Ranking minibinder mutants against a Nocardia anti-sigma factor antagonist

The site on this anti-sigma factor antagonist from Nocardia is mostly helical, and it mixes aliphatic side chains with small hydroxyl groups and charges of both signs. Covering nonpolar surface is generally favorable, but every polar group buried along the way gives up water and needs a new partner. A binder, here a helical miniprotein of 70 residues, has to balance the two.

Target sequence: MSSESAPRALEVEVRSAEGTVVVTVHGEIDMASAPRLQSALDEALRDTPAAVVVDMSNVGFLGSAGLSVLLAASEATGSGGLRVVPSDAARRPIEVTALDRLLTVCDSVEAALAVDETQAPS

Starting binder sequence: SPKNKRLFQKAKDLYEELLNKPDDSPEKIEAKFKAKDDIDLIEDMRARGSKRLEEYLEIVIELLEEEVAQ

This is the structural model for those sequences.
Amino acid sequence: MSSESAPRALEVEVRSAEGTVVVTVHGEIDMASAPRLQSALDEALRDTPAAVVVDMSNVGFLGSAGLSVLLAASEATGSGGLRVVPSDAARRPIEVTALDRLLTVCDSVEAALAVDETQAPS
Amino acid sequence: SPKNKRLFQKAKDLYEELLNKPDDSPEKIEAKFKAKDDIDLIEDMRARGSKRLEEYLEIVIELLEEEVAQ
Repeated sequence: MSSESAPRALEVEVRSAEGTVVVTVHGEIDMASAPRLQSALDEALRDTPAAVVVDMSNVGFLGSAGLSVLLAASEATGSGGLRVVPSDAARRPIEVTALDRLLTVCDSVEAALAVDETQAPS
Repeated sequence: SPKNKRLFQKAKDLYEELLNKPDDSPEKIEAKFKAKDDIDLIEDMRARGSKRLEEYLEIVIELLEEEVAQ
């Protein structure tokens, strides 16, 4: 299903908290919007943070282009450094491809931040 | 690595074996589509020189062996 319509707006916000970068994503992650997510993750990784949390709890669709972006980011951060918080819609493609065996999947941003107890915000 | 080359070839061989099975149920057709996604991901990881390729290849092989056995 290829579409030449204007890309859906993907809102991506990047913020830092005590050695952890949180990338918050709203909208749909497909072939048209995945480059914007890639750019945000490149920015998040610029200063080699201890961890990156990708908050996809408000994502309505996660396509294969988005899965590739998440995988690449996980490799850049090392084991356990990339943590993803999927919405229900984002969780299914992660599970179908068995990427939940490779990615650190968390139920909430709070849980994702708590993975490193010494870095948890108060 | 020599192990990654063997695993990659094994995954591709299992995928071809799955494709050779008849499309005799909706479940088989769906399994082929899911396997295609897995193969596309390992090919992408290989092209990028992913350090996680071996880890994912072992998962994909496990899944493909289960599908082929059905």

Every structure and binding effect described here is computed, not measured. Each mutant is made from, and compared with, the best design so far, called the parent. Mutations are always in the binder.

Mutant 1 changes Lys34 to Tyr in helix 2 and Tyr56 to Leu in helix 3, and is predicted to bind much more tightly than the start. The starting design cannot be placed reliably on the target, so there are no old contacts to compare. Now Tyr34 lies against the target's Pro93 and Val96, and Leu56 against its Leu71 and Leu102. Both put nonpolar surface on nonpolar surface, a plausible source of the gain, though their shares cannot be separated. This becomes the parent.

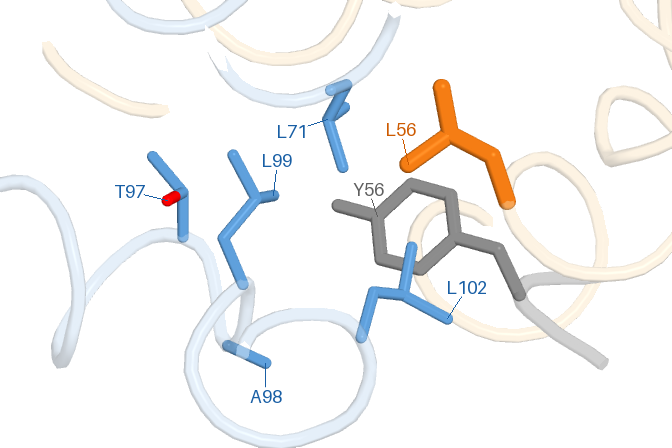
Tyr56 to Leu near target Leu71, Leu99 and Leu102, with the old side chain gray, the new one orange and target residues blue. These views use one predicted model apiece and draw its polar contacts as dashes; the text counts only contacts that most of the models share.

Mutant 2 combines Arg48 to Trp in helix 2 with Arg52 to Glu in the following loop. It is predicted to bind far worse. In the parent, Arg48 hydrogen-bonds to target Gln38 and rests on Ala72, while Arg52 lies along target Glu75 and Leu102, bonding to Ser74 and the Leu102 backbone. The mutant has no dependable binding mode. Lost hydrogen bonds, a bulky indole and a carboxylate near Glu75 could each contribute.

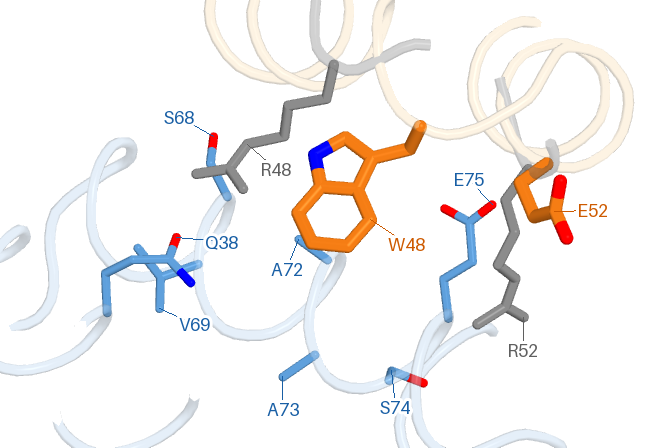
Arg48 to Trp and Arg52 to Glu, overlaid on the parent's pose, with target Gln38, Ala72, Ser74 and Glu75.

In mutant 3, Leu41 to Val and Arg52 to Ser are predicted to destabilize the complex severely. The parent's Leu41, on helix 2, sits against target Leu67, Ser68 and Leu99. With both side chains shortened, the binder no longer settles in a clear position. Serine probably cannot span the distances that arginine does, but this pair alone does not show which mutation is costly.

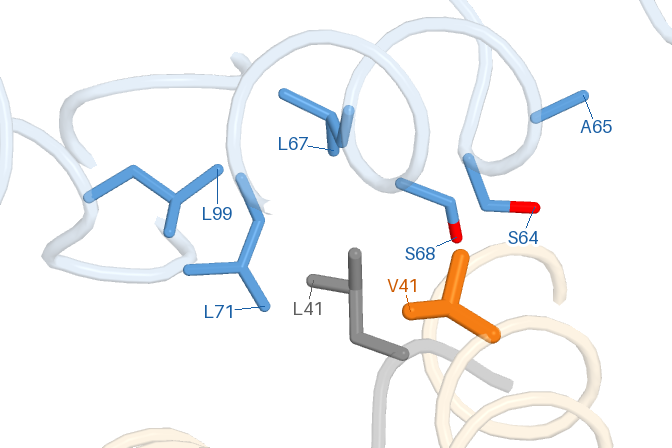
Leu41 to Val among target Ser64, Leu67, Ser68 and Leu99.

Mutant 4, Asp38 to Met in helix 2 with Arg52 to Asn, is predicted to bind better. Position 38 touches target Thr97 before and after, but methionine presumably costs less to bury than a carboxylate. Asn52 gives up the arginine's contacts with target Ser74 and Leu102 and hydrogen-bonds to Glu75. Elsewhere, binder Tyr34 reaches target Arg92, and binder Met45 settles on target Ser68 and Ala72. Both mutations are carried forward, with the credit undivided.

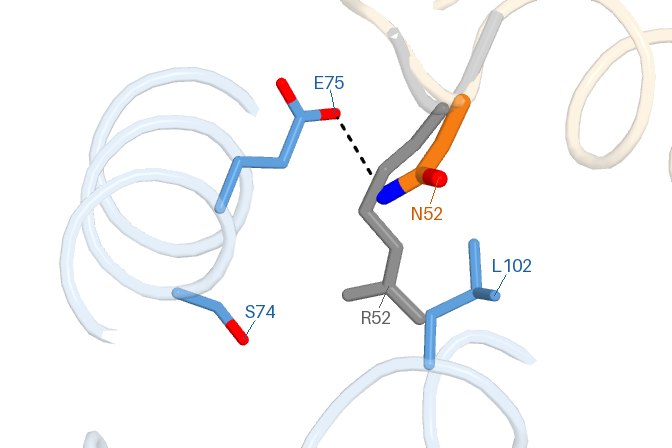
Arg52 to Asn beside target Ser74, Glu75 and Leu102.

Mutant 5 takes Asp37 to Thr and Leu41 to Lys, both in helix 2, and is predicted to bind much more weakly. The parent's Asp37 touches target Ser64, and its Leu41 meets target Leu67 and Leu99. No trustworthy placement emerges for the mutant. Putting a charged amine among leucines is a likely penalty, although the threonine may also matter.

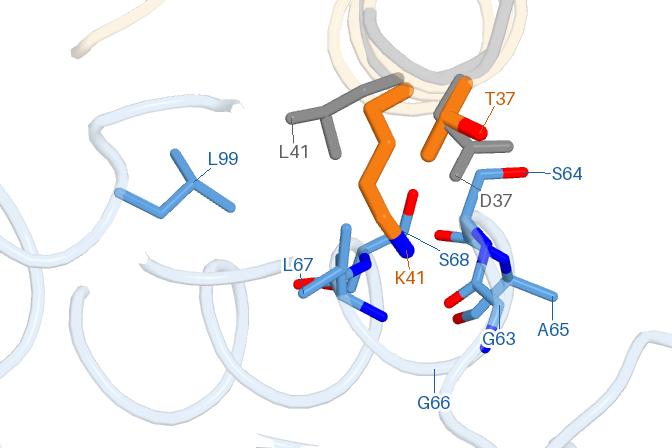
Asp37 to Thr and Leu41 to Lys, overlaid on the parent's pose, with target Ser64, Leu67, Ser68 and Leu99.

With Arg48 to Asn and Glu62 to Asp, mutant 6 is predicted to bind much worse. Arg48's hydrogen bond to target Gln38 and its packing against Ser68 and Ala72 disappear, as does the salt bridge from Glu62, on helix 3, to target Arg101. Neither replacement keeps a lasting contact. Aspartate retains the charge and asparagine can still donate hydrogen bonds, so the shared problem appears to be reach.

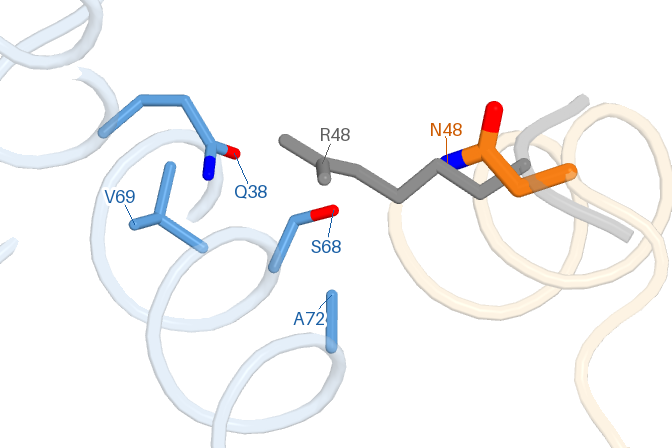
Arg48 to Asn with target Gln38, Ser68 and Ala72.

Mutant 7 carries Leu41 to Val alone, which is predicted to stabilize the complex. Where leucine meets target Leu67, Ser68 and Leu99, valine meets Ser64 and Leu67. Binder Tyr34 gains target Thr97, while binder Arg48 leaves target Ser68. A smaller nonpolar residue may let helix 2 seat more comfortably. The result also points to Ser52 as the trouble in mutant 3, though that mutant differs at position 38 too. Val41 joins the parent.

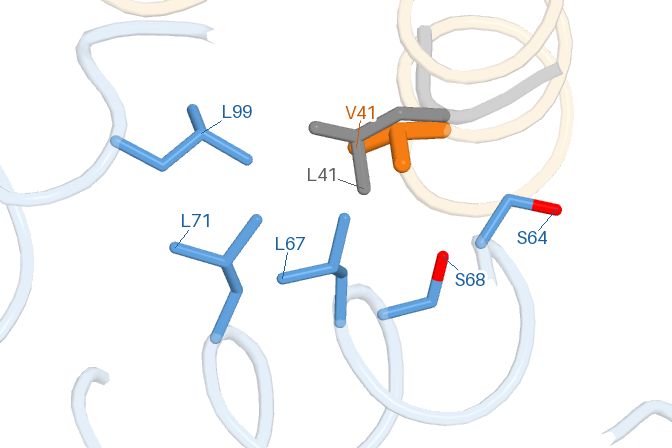
Leu41 to Val facing target Ser64, Leu67, Ser68, Leu71 and Leu99.

Mutant 8 pairs Met38 to His with Asn52 to Lys and is predicted to bind more weakly. His38 stays on target Thr97 and adds a hydrogen bond to its backbone, and binder Asp40 gains one to target Ser64. Lys52, however, only grazes target Glu75, losing the packing and backbone hydrogen bond that Asn52 provides. The loop's fit may matter more than an opposite charge, or histidine may be too polar for its place.

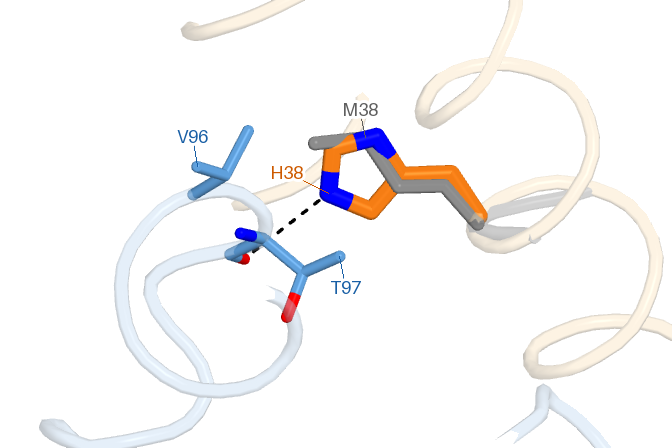
Met38 to His next to target Val96 and Thr97.

Met45 to Gly and Arg48 to Lys, in mutant 9, are predicted to destabilize the complex greatly. Met45 covers target Ser68, Leu71 and Ala72, whereas glycine covers nothing and tends to loosen a helix. Lys48 keeps the positive charge but not the contacts with target Gln38 and Ala72. Binder Asp44 also loses its hydrogen bond to target Ser68, and binder Ile59 comes off target Leu102, suggesting that the disturbance spreads.

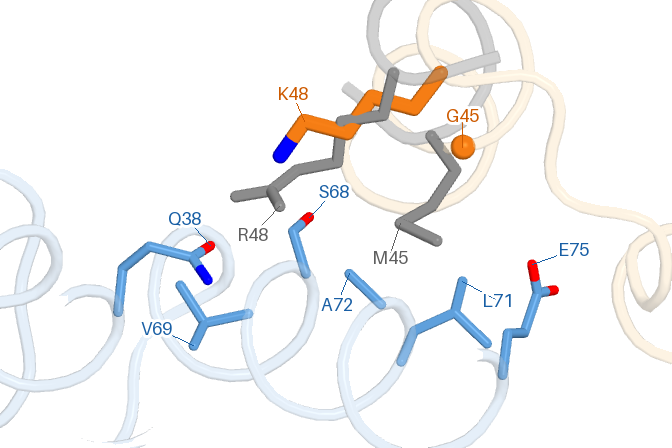
Met45 to Gly and Arg48 to Lys with target Gln38, Ser68, Leu71 and Ala72.

Mutant 10, Asp37 to Ile, is predicted to bind about as well as the parent. Either side chain rests on target Ser64, and a new contact between binder Leu63 and target Ala98 brings no evident benefit. The charge at position 37 seems dispensable. The parent keeps Asp37.

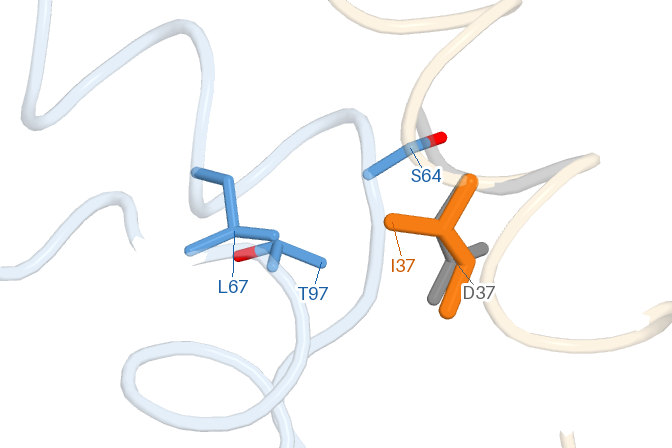
Asp37 to Ile near target Ser64, Leu67 and Thr97.

In mutant 11, the loop mutation Ser50 to Met leaves predicted binding essentially unchanged. Serine's hydrogen bond to target Glu75 gives way to a glancing contact. That bond may be worth little, perhaps because water can replace it. The mutation is not kept.

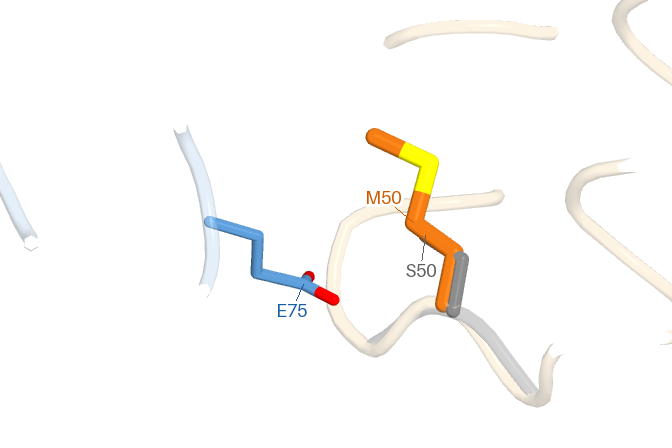
Ser50 to Met beside target Glu75.

Mutant 12 changes Asp37 to Glu and Ser50 to Asp, and is predicted to bind far more weakly. Glu37 adds a hydrogen bond to the backbone of target Ser64, but Asp50 puts a negative charge next to target Glu75. Binder Met45 loses target Ser68 and Ala72, and binder Arg48 loses its bond to Gln38. Since methionine is tolerated at position 50, repulsion is a likelier cause than the missing hydroxyl, though Glu37 is not tested alone.

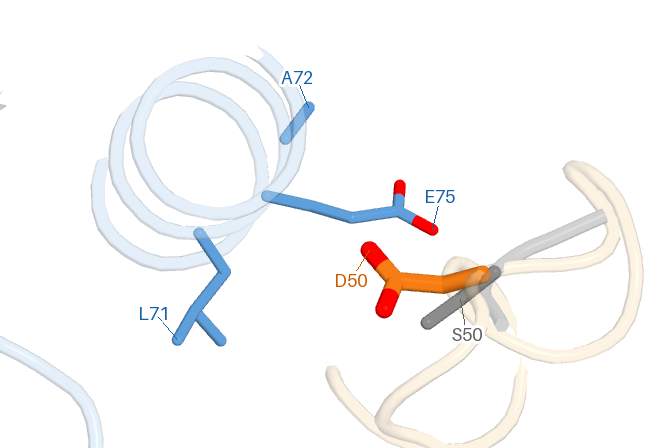
Ser50 to Asp with target Leu71, Ala72 and Glu75.

For mutant 13, Ala35 to Gly with Asn52 to Arg, the prediction is much worse binding. Ala35 has no regular contact with the target, Asn52 holds target Glu75, and the mutant cannot be positioned with any certainty. Arg52 is compatible with a well-defined complex in mutant 1, so glycine weakening helix 2 is a reasonable suspicion. Arginine might also suit the present parent less well, and the contacts do not settle the question.

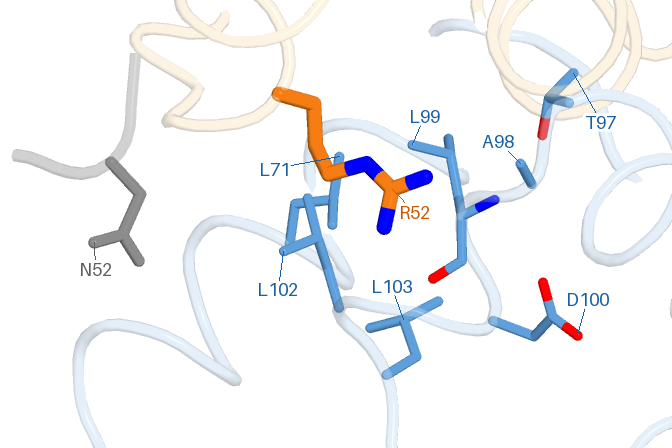
Asn52 to Arg, overlaid on the parent's pose, with target Leu71, Leu99 and Leu102.

Mutant 14 has the single mutation Met38 to Tyr, predicted to destabilize the complex strongly. Tyr38 still touches target Thr97 and gains a hydrogen bond to the backbone of Val96, but binder Tyr34 loses its own contact with Thr97. A rigid ring one helical turn from Tyr34 may crowd a space that flexible methionine shares easily. An added hydrogen bond is no guarantee of a better design.

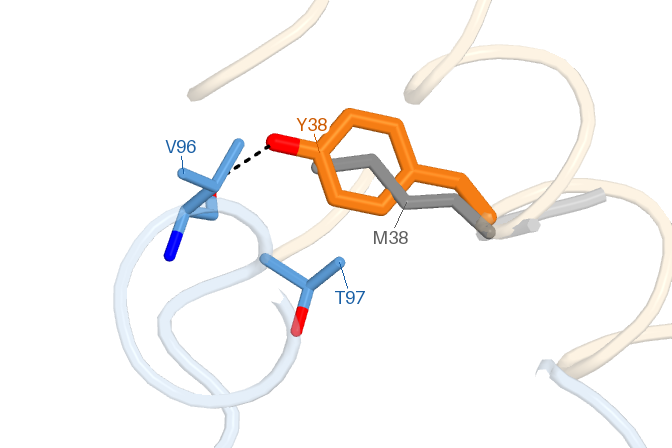
Met38 to Tyr against target Val96 and Thr97.

Mutant 15, with Asp40 to His and Val41 to Thr, is predicted to bind worse. Position 40 only brushes target Ser64 in either form. Thr41 exchanges valine's packing on target Ser64 and Leu67 for marginal contacts around that patch. The two residues are nearly the same shape, so replacing a methyl with a hydroxyl beside leucines is the more plausible cost.

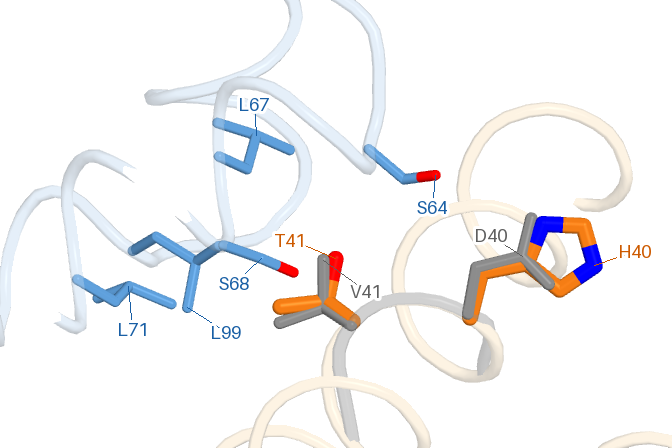
Asp40 to His and Val41 to Thr with target Ser64, Leu67, Ser68 and Leu99.

Tyr34 to Thr and Met38 to Gly give mutant 16, predicted to bind much more weakly. Tyr34 spreads across target Arg92, Pro93, Val96 and Thr97, while threonine reaches only Val96, and Gly38 scarcely meets Thr97. Binder Met45 also slips off target Ser68 and Ala72. New contacts from binder Asp40 and Val41 apparently cannot make up for the uncovered surface and a more flexible helix.

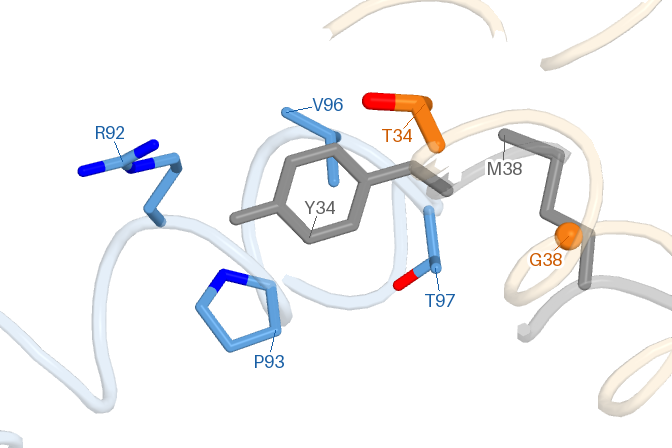
Tyr34 to Thr and Met38 to Gly with target Arg92, Pro93, Val96 and Thr97.

Mutant 17 combines Glu30 to Gln with Met45 to Trp, both in helix 2. It is predicted to bind far worse. Neutral Gln30 loses the salt bridge to target Arg92. Trp45 keeps target Leu71 but not Ser68 or Ala72, and binder Val41 parts from target Leu67. The larger residue may prop the helix away from the surface, though its effect cannot be separated from the lost charge.

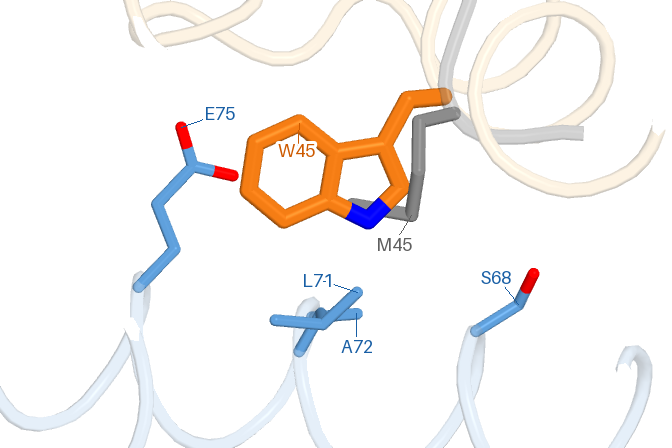
Met45 to Trp near target Ser68, Leu71, Ala72 and Glu75.

Mutant 18, Leu63 to Met in helix 3, is predicted neither to stabilize nor to destabilize the complex appreciably. Leucine's packing against target Thr97 is replaced by a faint contact with Val96, which suggests that this position has some slack. The parent stays.

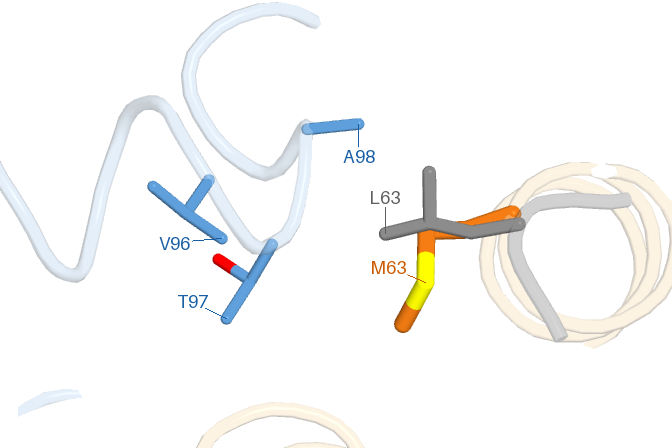
Leu63 to Met beside target Val96, Thr97 and Ala98.

The best design overall is mutant 7, which carries Lys34 to Tyr, Asp38 to Met, Leu41 to Val, Arg52 to Asn and Tyr56 to Leu. It is predicted to bind much more tightly than the start, through a confidently modelled interface.

Final binder sequence: SPKNKRLFQKAKDLYEELLNKPDDSPEKIEAKFYAKDMIDVIEDMRARGSKNLEELLEIVIELLEEEVAQ

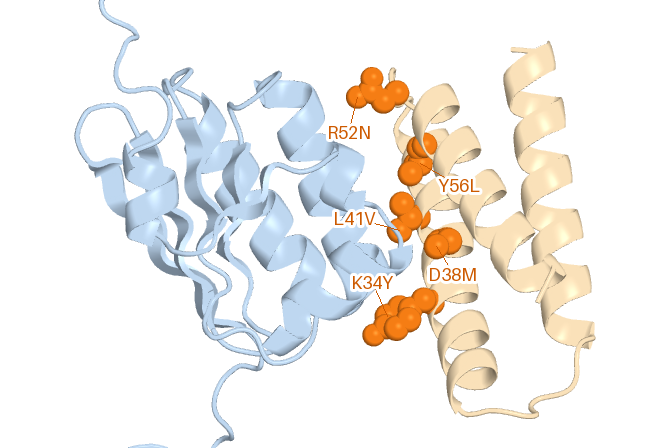
The whole final complex, with the target pale blue, the binder pale orange and side chains that differ from the start as orange spheres.

The predictions favor a binder that lays a closely sized nonpolar stripe along helix 2: a broad aromatic at 34 over target Pro93 and Val96, flexible methionine at 38 on Thr97, compact valine at 41 against Ser64 and Leu67, and methionine at 45 across Ser68, Leu71 and Ala72. From helix 3, Leu56 and Ile59 cover target Leu102. Around this core they favor polar residues with suitable reach: binder Glu30 and Glu62 for target Arg92 and Arg101, Arg48 for target Gln38, Asp44 for target Ser68, and a loop with Asn52 whose backbone meets target Glu75. Many of these preferences rest on paired mutations or on contacts alone, while positions 37, 50 and 63 each tolerate a nonpolar substitution tested singly.

The predictions disfavor bulky rings at binder positions 38 and 45, polar or charged residues at 41, acidic loop residues near target Glu75, glycine within helix 2, and replacements that shorten or neutralize the charged side chains reaching for target Gln38, Arg92 and Arg101.